A tryptophan sits on a loop at one edge of this site, offering a broad aromatic face beside helices rich in lysine and arginine. The target was an archaeal IS110 family transposase, possibly a single domain of it, and the binder was a 69-residue minibinder. All structures and effects on binding below are plausible estimates from structure prediction, and none was measured.

Target sequence: MYIPSKDVLRLRDIARHRARLVRIRTSLKCRIKSYLQRDGVRYKMGWNKKSLDYLKGLDPKIANFVRILEAIDDEIKQVTREINLVAGNMRLANLLRTIPGIGSFSSLMILGEVGDVKRFKNPKSLVSYAGLCPGVHQSGDRTRSVVNRACNKWLKWVISECSGKASMLDGRYMKHYHRVKDRKGFKVARRSVARKMLIDIWHVRLCKNSFSFHPFTS

Starting binder: MFDFSDYPIPEDESDEELLQIGIVMADDVYDIIEDLSEEEAKKTKDEFKFYLKMWLGINVDDYEEFSFL

Co-folded model of the target and the binder:
Amino acid sequence: MYIPSKDVLRLRDIARHRARLVRIRTSLKCRIKSYLQRDGVRYKMGWNKKSLDYLKGLDPKIANFVRILEAIDDEIKQVTREINLVAGNMRLANLLRTIPGIGSFSSLMILGEVGDVKRFKNPKSLVSYAGLCPGVHQSGDRTRSVVNRACNKWLKWVISECSGKASMLDGRYMKHYHRVKDRKGFKVARRSVARKMLIDIWHVRLCKNSFSFHPFTS
Amino acid sequence: MFDFSDYPIPEDESDEELLQIGIVMADDVYDIIEDLSEEEAKKTKDEFKFYLKMWLGINVDDYEEFSFL
């Protein structure tokens, strides 16, 4: 039985809070765009201060959404500053950041969601915990096994995001992506790269060496 | 530099939902590249086009919303 430390729980709370705010911000942006399109408003501006001030002048409902968007963005900035400070002073977070595609936020989220890496007997156990294990598709009766932790969706999400950046930064991840994409399409390919990255994280955490000192793909 | 990790990519999103997310990202990229040198802007555009294709399945040439790229 694994019981996370207080420090691990704190990392989870901070990282999940930021992730929830980011999802809300994206949803608000999508909703504002939908209102503009529905009402035939021609809008070809971004989300900078000038653009938000223009949007506030169009319609009271849009103005309310923009004010909420500004408040969410301010909170994300505040939480991000705290995350950057914590990650910068944490040896394990700095270790993870040696892996292409992992930054301050994702390092803390990975640490919080994985906890003590030694609780996983092998890298496949960690992959299964994140719900990234290939091959077996769930039948209708898999609800009870999924509830048992096969789907840490926070870990799945953050690794999927990091692997996108890694594929642009590192030729080994990019080559893996294209090999799978050519056979099975982009959705399967991105899950496969995410799985490969999580295995690399396992080895970095277990060996306590930077990515450049641990030849995972040799 | 633009941080693509600030936009969630759910596994189960329809192609239409993925396109909407890509369009919202494009607005933010547009703001960023205005303040960049020509060299840095081109690099950012190329990275974003690759991300759209690789992660969202979007070819920028199919949609006018991406024409600044």
């Amino acid at each position: 039985m694994y019981i996370p430390s207080k420090d691990v729980l704190r990392l989870r709370d901070i990282a999940r809070h930021r992730a929830r705010l980011v999802r809300i911000r994206t949803s608000l942006k999508c909703r504002i765009k939908s209102y503009l399109q529905r009402d035939g408003v021609r809008y070809k501006m971004g989300w900078n201060k000038k653009s938000l001030d223009y949007l506030k002048g169009l319609d009271p409902k849009i103005a309310n959404f923009v004010r909420i968007l500004e408040a969410i963005d301010d909170e994300i900035k505040q939480v991000t500053r705290e995350i950057n400070l914590v990650a910068g002073n944490m040896r394990l977070a700095n270790l993870l950041r040696t892996i292409p595609g992992i930054g301050s936020f994702s390092s803390l989220m990975i640490l919080g969601e994985v906890g003590d890496v030694k609780r996983f007997k092998n890298p496949k156990s960690l992959v299964s915990y994140a719900g990234l294990c290939p091959g077996v598709h769930q039948s209708g009766d898999r609800t009870r096994s999924v509830v048992n932790r096969a789907c840490n969706k926070w870990l799945k999400w953050v690794i999927s995001e990091c692997s996108g950046k890694a594929s642009m930064l590192d030729g080994r991840y990019m080559k893996h992506y294209h090999r799978v994409k050519d056979r099975k399409g982009f959705k399967v390919a991105r899950r496969s790269v995410a799985r490969k990255m999580l295995i690399d994280i396992w080895h970095v955490r277990l060996c306590k060496n930077s990515f450049s000192f641990h030849p995972f793909t040799s | 530099m633009f941080d693509f990790s600030d936009y969630p990519i759910p596994e189960d999103e329809s192609d239409e939902e993925l396109l909407q997310i890509g369009i919202v990202m494009a607005d933010d990229v547009y703001d960023i590249i205005e303040d960049l040198s020509e060299e840095e802007a081109k690099k950012t555009k190329d990275e974003f086009k690759f991300y759209l294709k690789m992660w969202l399945g979007i070819n920028v040439d199919d949609y006018e919303e991406f024409s600044f790229l």

The binder met the target through a long N-terminal loop, two helices and its tail. This starting design served as the current lead until a variant outranked it.

## Trial 1: Asp6 and Leu56

Asp6→Val/Leu56→Ile ranked about the same as the starting design. In the N-terminal loop, Asp6 had formed salt bridges with the target's Arg18 and Arg25, which the uncharged valine only grazed. Position 56, in the second helix, brushed target Phe186 with either side chain. The salt bridges appeared dispensable, and the lead stayed.

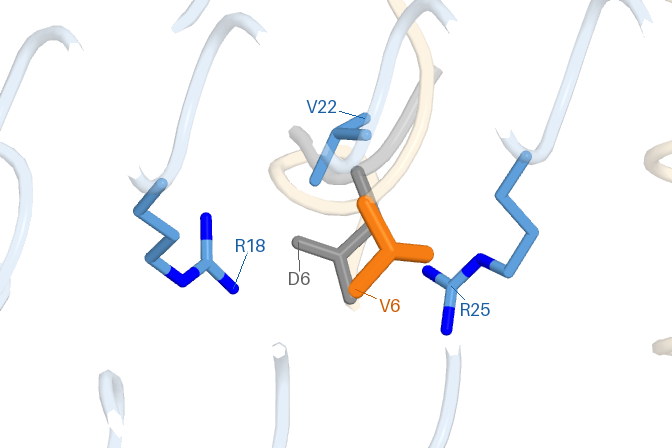
Asp6→Val near Arg18, Val22 and Arg25, with the old side chain gray, the new one orange and target residues blue. These views use one predicted model apiece and draw its polar contacts as dashes; the text counts only contacts that most of the models share.

## Trial 2: Glu11 and Met54

Glu11→Ile/Met54→Phe left the ranking essentially unchanged. Isoleucine gave up the loop's salt bridges to target Lys156 and Arg191, while phenylalanine lost the second-helix methionine's packing and backbone hydrogen bond with target Tyr177. New backbone hydrogen bonds from binder Ser5 and Asp6 may have compensated. Neither substitution was kept.

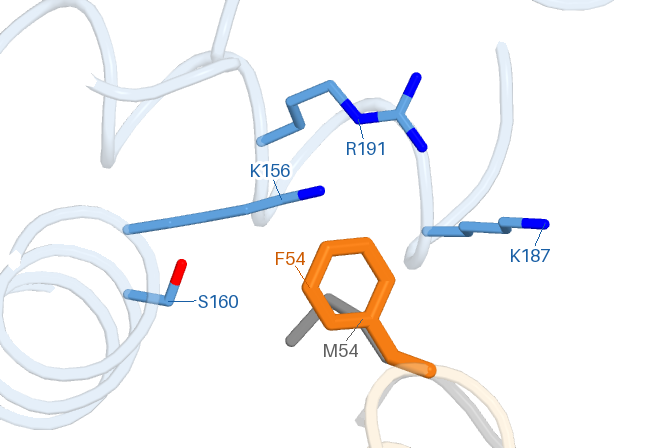
Met54→Phe with target Lys156, Ser160, Lys187 and Arg191, the old binder laid onto the new pose.

## Trial 3: Glu11 and Glu47

With Glu11→Asp/Glu47→Ser, the design ranked level with the current lead and was set aside. The shorter aspartate retained the salt bridge to target Lys156 but no longer engaged Arg191. Position 47, in the binder's second helix, had little contact with target Met168 before or after.

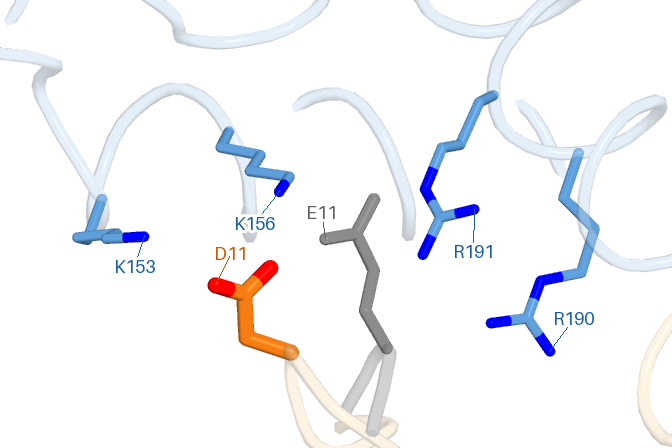
Glu11→Asp among target Lys153, Lys156, Arg190 and Arg191.

## Trial 4: Asp3

Asp3→Ser made no real difference to the ranking. The loop aspartate had paired with target Lys165, whereas serine found no lasting partner. Nearby, binder Ser5 settled against target Phe105 and binder Ile9 against target Trp157, perhaps offsetting the loss. The aspartate stayed.

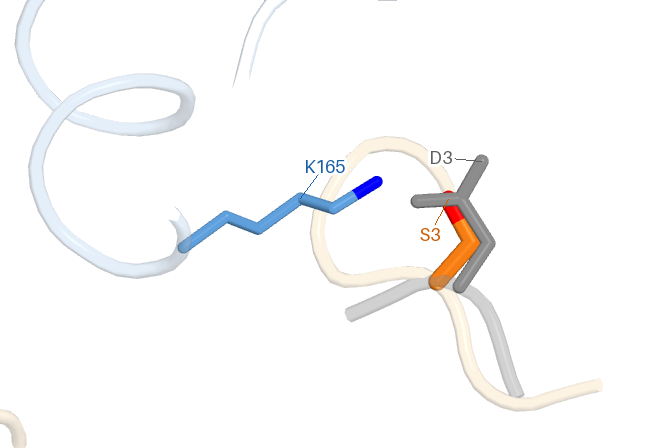
Asp3→Ser beside target Lys165.

## Trial 5: Pro8

Pro8→Phe ranked far better and became the current lead. Proline had rested against target Arg23 alone. Phenylalanine kept that contact, reached target Val22 and Trp157, and formed a backbone hydrogen bond with Thr26. Binder Tyr7 also came to lie against target Thr26 and Lys29, and binder Asp6 gained a backbone hydrogen bond to target Arg25.

This substitution came alone, so the credit was its own. The large ring probably covered nonpolar surface that proline could not reach, and removing proline's backbone constraint may have helped the loop settle.

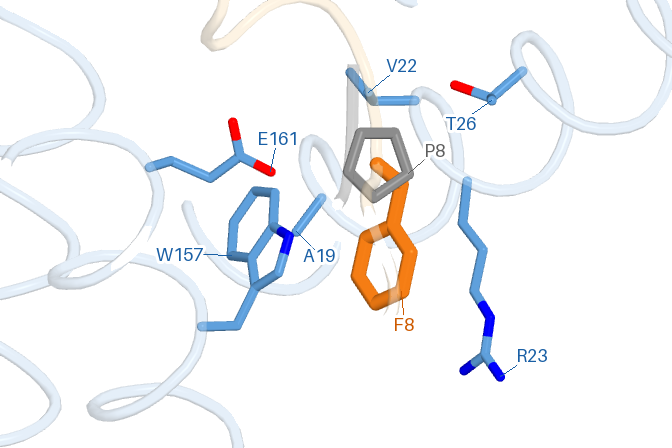
Pro8→Phe among target Ala19, Val22, Arg23, Thr26, Trp157 and Glu161.

## Trial 6: Glu13 and Phe68

Glu13→Asp/Phe68→Trp ranked neither better nor worse than the current lead. Loop residue 13 lost its backbone hydrogen bond to target Lys187. In the tail, phenylalanine had leaned on target Lys44, while the bulkier tryptophan made no consistent contact. Both interactions looked peripheral, and the pair was dropped.

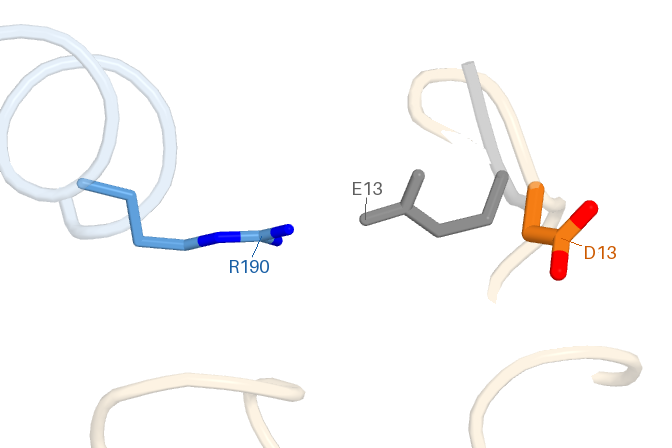
Glu13→Asp near target Arg190.

## Trial 7: Asp6 and Gly57

Asp6→Trp/Gly57→Leu ranked far worse and was discarded. The variant could not be placed reliably on the target, so its contacts offered no explanation. Previously, Asp6 had paired with target Arg18 and Arg25, and Gly57, in the loop after the second helix, had lightly touched target Phe186. Either larger side chain might have caused crowding, and glycine also permits backbone angles that leucine disfavors.

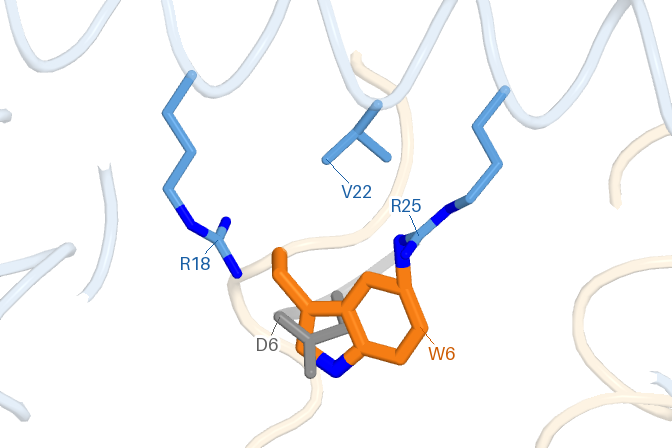
Asp6→Trp beside target Arg18, Val22 and Arg25.

## Trial 8: Gly57 and Phe68

Gly57→Val/Phe68→Gln also ranked far worse, again without a trustworthy binding arrangement, and the lead stood. The tail's contact with target Lys44 had been lost harmlessly in trial 6, which made position 57 the stronger suspect. Both variants that replaced this glycine had fared badly, suggesting a need for its flexibility or small size, although it was never changed alone.

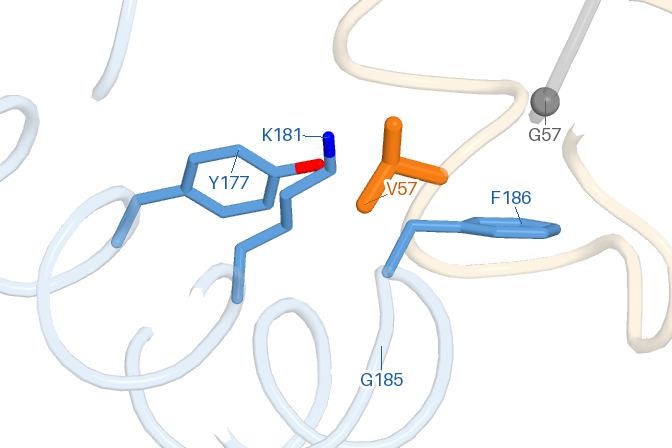
Gly57→Val near target Tyr177, Lys181, Gly185 and Phe186, the variant laid onto the earlier design's pose.

## Trial 9: Gln20 and Glu64

The ranking hardly moved with Gln20→Asn/Glu64→Arg. In the first helix, Gln20 had lain against target Cys30 and hydrogen-bonded to its backbone, but the shorter asparagine scarcely reached it. In the tail, arginine replaced a salt bridge to target Arg42 with a pairing of like charges. New contacts from binder Phe4 and Ser5 may have balanced these changes. Neither substitution went forward.

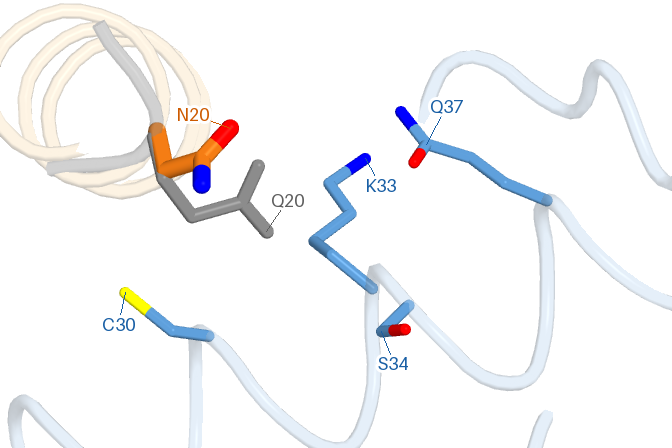
Gln20→Asn near target Cys30, Lys33, Ser34 and Gln37.

## Trial 10: Glu13 and Asp35

Glu13→Asp/Asp35→Asn ranked alongside the current lead without displacing it. As before, shortening residue 13 cost the backbone hydrogen bond to target Lys187. Position 35, in the first helix, had no persistent target partner in either form, so its charge seemed to matter little.

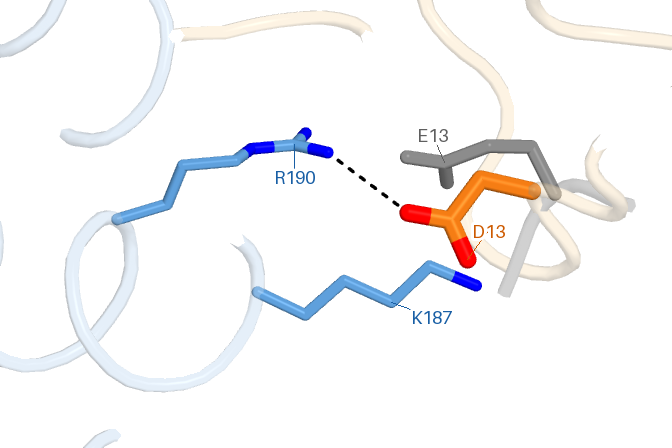
Glu13→Asp near target Lys187 and Arg190.

## Trial 11: Phe4 and Glu11

Phe4→Thr/Glu11→Asp ranked better, and both substitutions entered the current lead. Phe4 had covered target Met168. Threonine instead hydrogen-bonded to target Glu161, while binder Phe2 took over at the methionine. Glu11 had only rested against target Lys156 in the preceding lead, and aspartate added a salt bridge. Binder Ser5 gained a backbone hydrogen bond to target Arg18, though binder Tyr7 lost its contacts with target Thr26 and Lys29.

Aspartate had brought no gain in trial 3, hinting at a role for threonine, but the background differed and neither substitution was isolated.

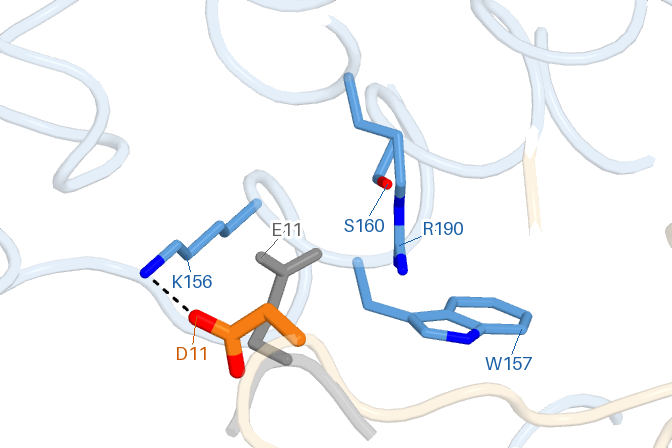
Glu11→Asp among target Lys156, Trp157, Ser160 and Arg190.

## Trial 12: Val24

Val24→Tyr ranked far worse and was rejected. From the first helix, valine had nestled among target Lys29, Cys30 and Trp47, with a backbone hydrogen bond to the tryptophan. Tyrosine lay against Thr26 and Cys30 instead, losing Lys29 and Trp47, and binder Phe2 left target Met168. The aromatic ring was probably too large for the recess that valine occupied.

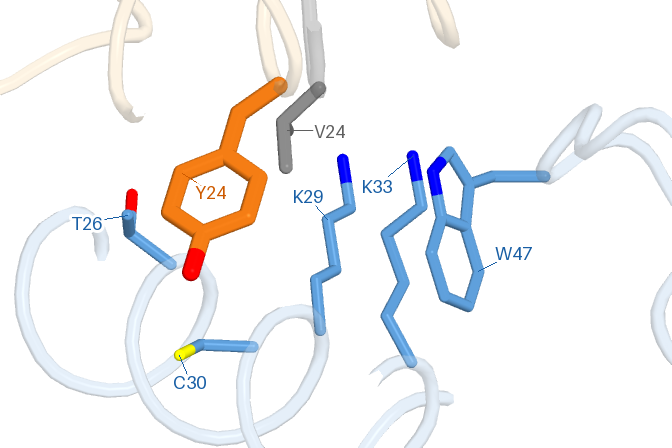
Val24→Tyr among target Thr26, Lys29, Cys30, Lys33 and Trp47.

## Trial 13: Pro10 and Gln20

Pro10→Glu/Gln20→Lys ranked better and took over as the current lead. The loop proline had just skimmed target Arg190, whereas glutamate formed a salt bridge with target Arg23. Binder Phe8 also extended its contacts to target Trp154. Lys20 only brushed target Cys30 and Ser34, a looser fit than glutamine's. The contacts pointed toward the glutamate as the source of the gain, but the two substitutions were not separated.

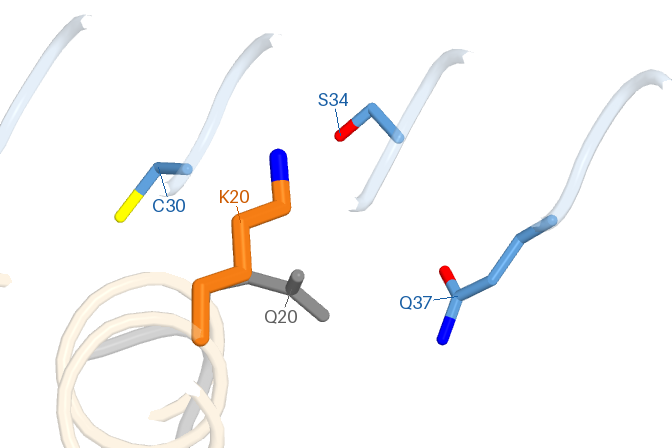
Gln20→Lys near target Cys30, Ser34 and Gln37.

## Trial 14: Asp6 and Phe68

Asp6→Asn/Phe68→Ala ranked much like the current lead and was not adopted. Asparagine exchanged the salt bridges to target Arg18 and Arg25 for hydrogen bonds and preserved the backbone bond to Arg25, so a neutral polar group seemed sufficient. Alanine gave up the tail's contact with target Lys44 at no evident cost.

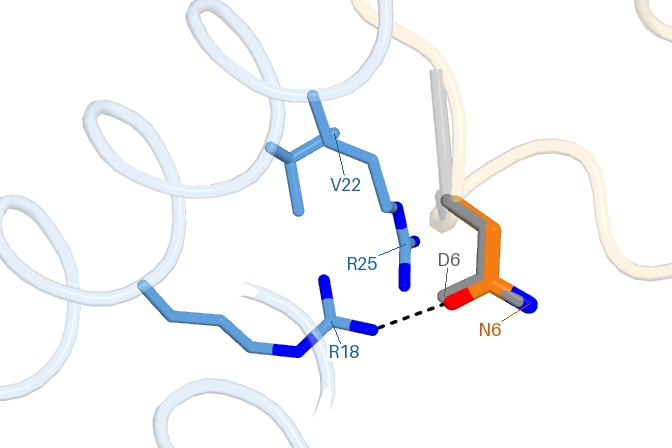
Asp6→Asn beside target Arg18, Val22 and Arg25.

## Trial 15: Val24 and Asp35

Val24→Leu/Asp35→Asn ranked worse, leaving the lead in place. Leucine retained valine's packing with target Lys29, Cys30 and Trp47 and added Lys33, but the backbone hydrogen bond to Trp47 disappeared. Binder Asp28 also slipped off that tryptophan, although binder Asp27 gained a hydrogen bond to it.

Position 35 remained out of contact, and its asparagine had been tolerated in trial 10, so leucine was the likelier cause. Even modest extra bulk may have shifted the helix against the target's loop.

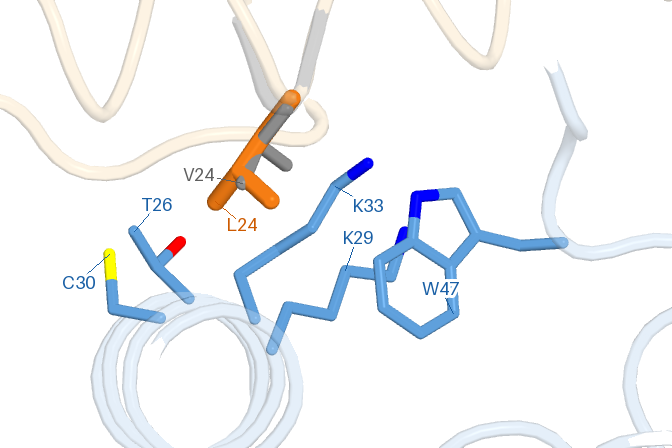
Val24→Leu among target Thr26, Lys29, Cys30, Lys33 and Trp47.

## Trial 16: Asp6 and Ile9

No clear change in rank followed Asp6→Asn/Ile9→Val, and the pair was not retained. Asparagine again replaced the salt bridges, this time hydrogen-bonding to target Arg18 while keeping the backbone bond to Arg25. Loop residue 9 touched target Trp157 only lightly as either isoleucine or valine, so trimming it apparently removed little.

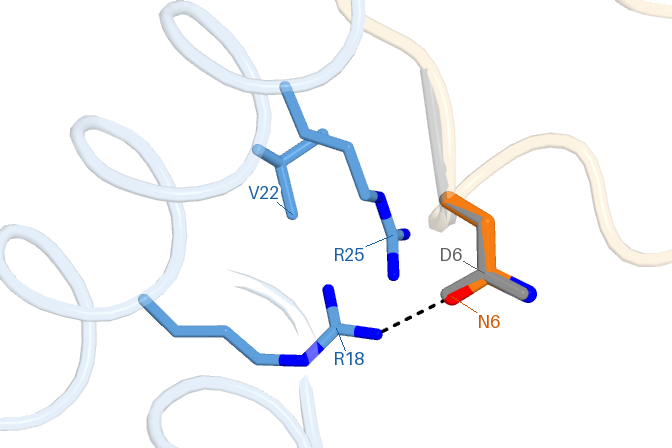
Asp6→Asn with target Arg18, Val22 and Arg25.

## Trial 17: Asp27 and Phe68

Asp27→Glu/Phe68→Leu ranked on a par with the current lead, which was kept. In the first helix, glutamate preserved the salt bridge to target Lys33 and the contact with Met45, trading packing against Gly46 and Trp47 for a hydrogen bond to Trp47. Leucine made only glancing contact with target Lys44. Binder Val24 lost its backbone hydrogen bond to target Trp47, so that loss alone probably did not explain trial 15.

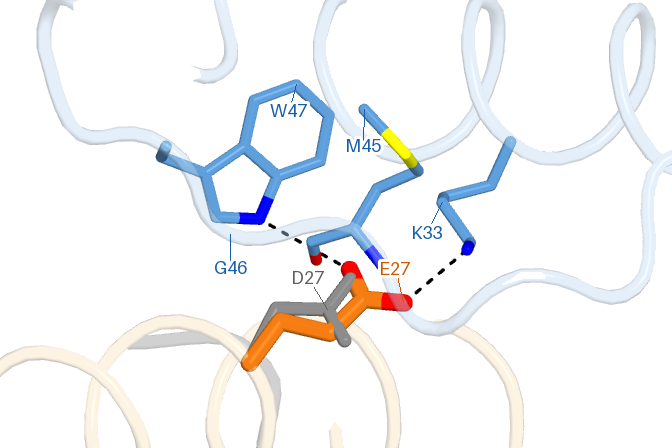
Asp27→Glu beside target Lys33, Met45, Gly46 and Trp47.

## The resulting design

The best design was the lead from trial 13, carrying Phe4→Thr/Pro8→Phe/Pro10→Glu/Glu11→Asp/Gln20→Lys. It ranked far better than the start, and its interface was predicted with confidence.

Final binder: MFDTSDYFIEDDESDEELLKIGIVMADDVYDIIEDLSEEEAKKTKDEFKFYLKMWLGINVDDYEEFSFL

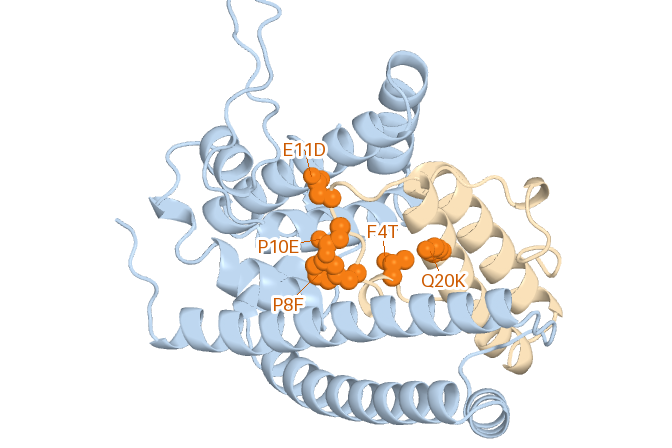
The final complex, with the target pale blue, the binder pale orange and side chains that differ from the start as orange spheres.

## What the target wants

The predictions favored an aromatic anchor at binder position 8, where phenylalanine lay among target Val22, Arg23, Trp154 and Trp157. They also favored a compact valine at position 24, against target Lys29, Cys30 and Trp47. Threonine at 4, facing target Glu161, and acids at 10 and 11, facing target Arg23 and Lys156, belonged to improved designs, though each arrived with another substitution.

In the modelled first helix, Asp27 and Asp28 paired with target Lys33 and Lys29, and Asp31 hydrogen-bonded to the target's Trp47–Asn48 loop. In the second, Phe50 and Tyr51 covered target Met168, while Met54 and Trp55 lay against target Tyr177. Of these binder residues, only Asp27 and Met54 were varied, both without clear effect.

The predictions argued against enlarging Val24 and, less directly, against replacing Gly57 or placing tryptophan at position 6. They tolerated losing the charge at position 3 or 6 and accepted several side chains at 68. Despite the target's many basic residues, predicted binding seemed more sensitive to well-sized nonpolar side chains than to any one salt bridge.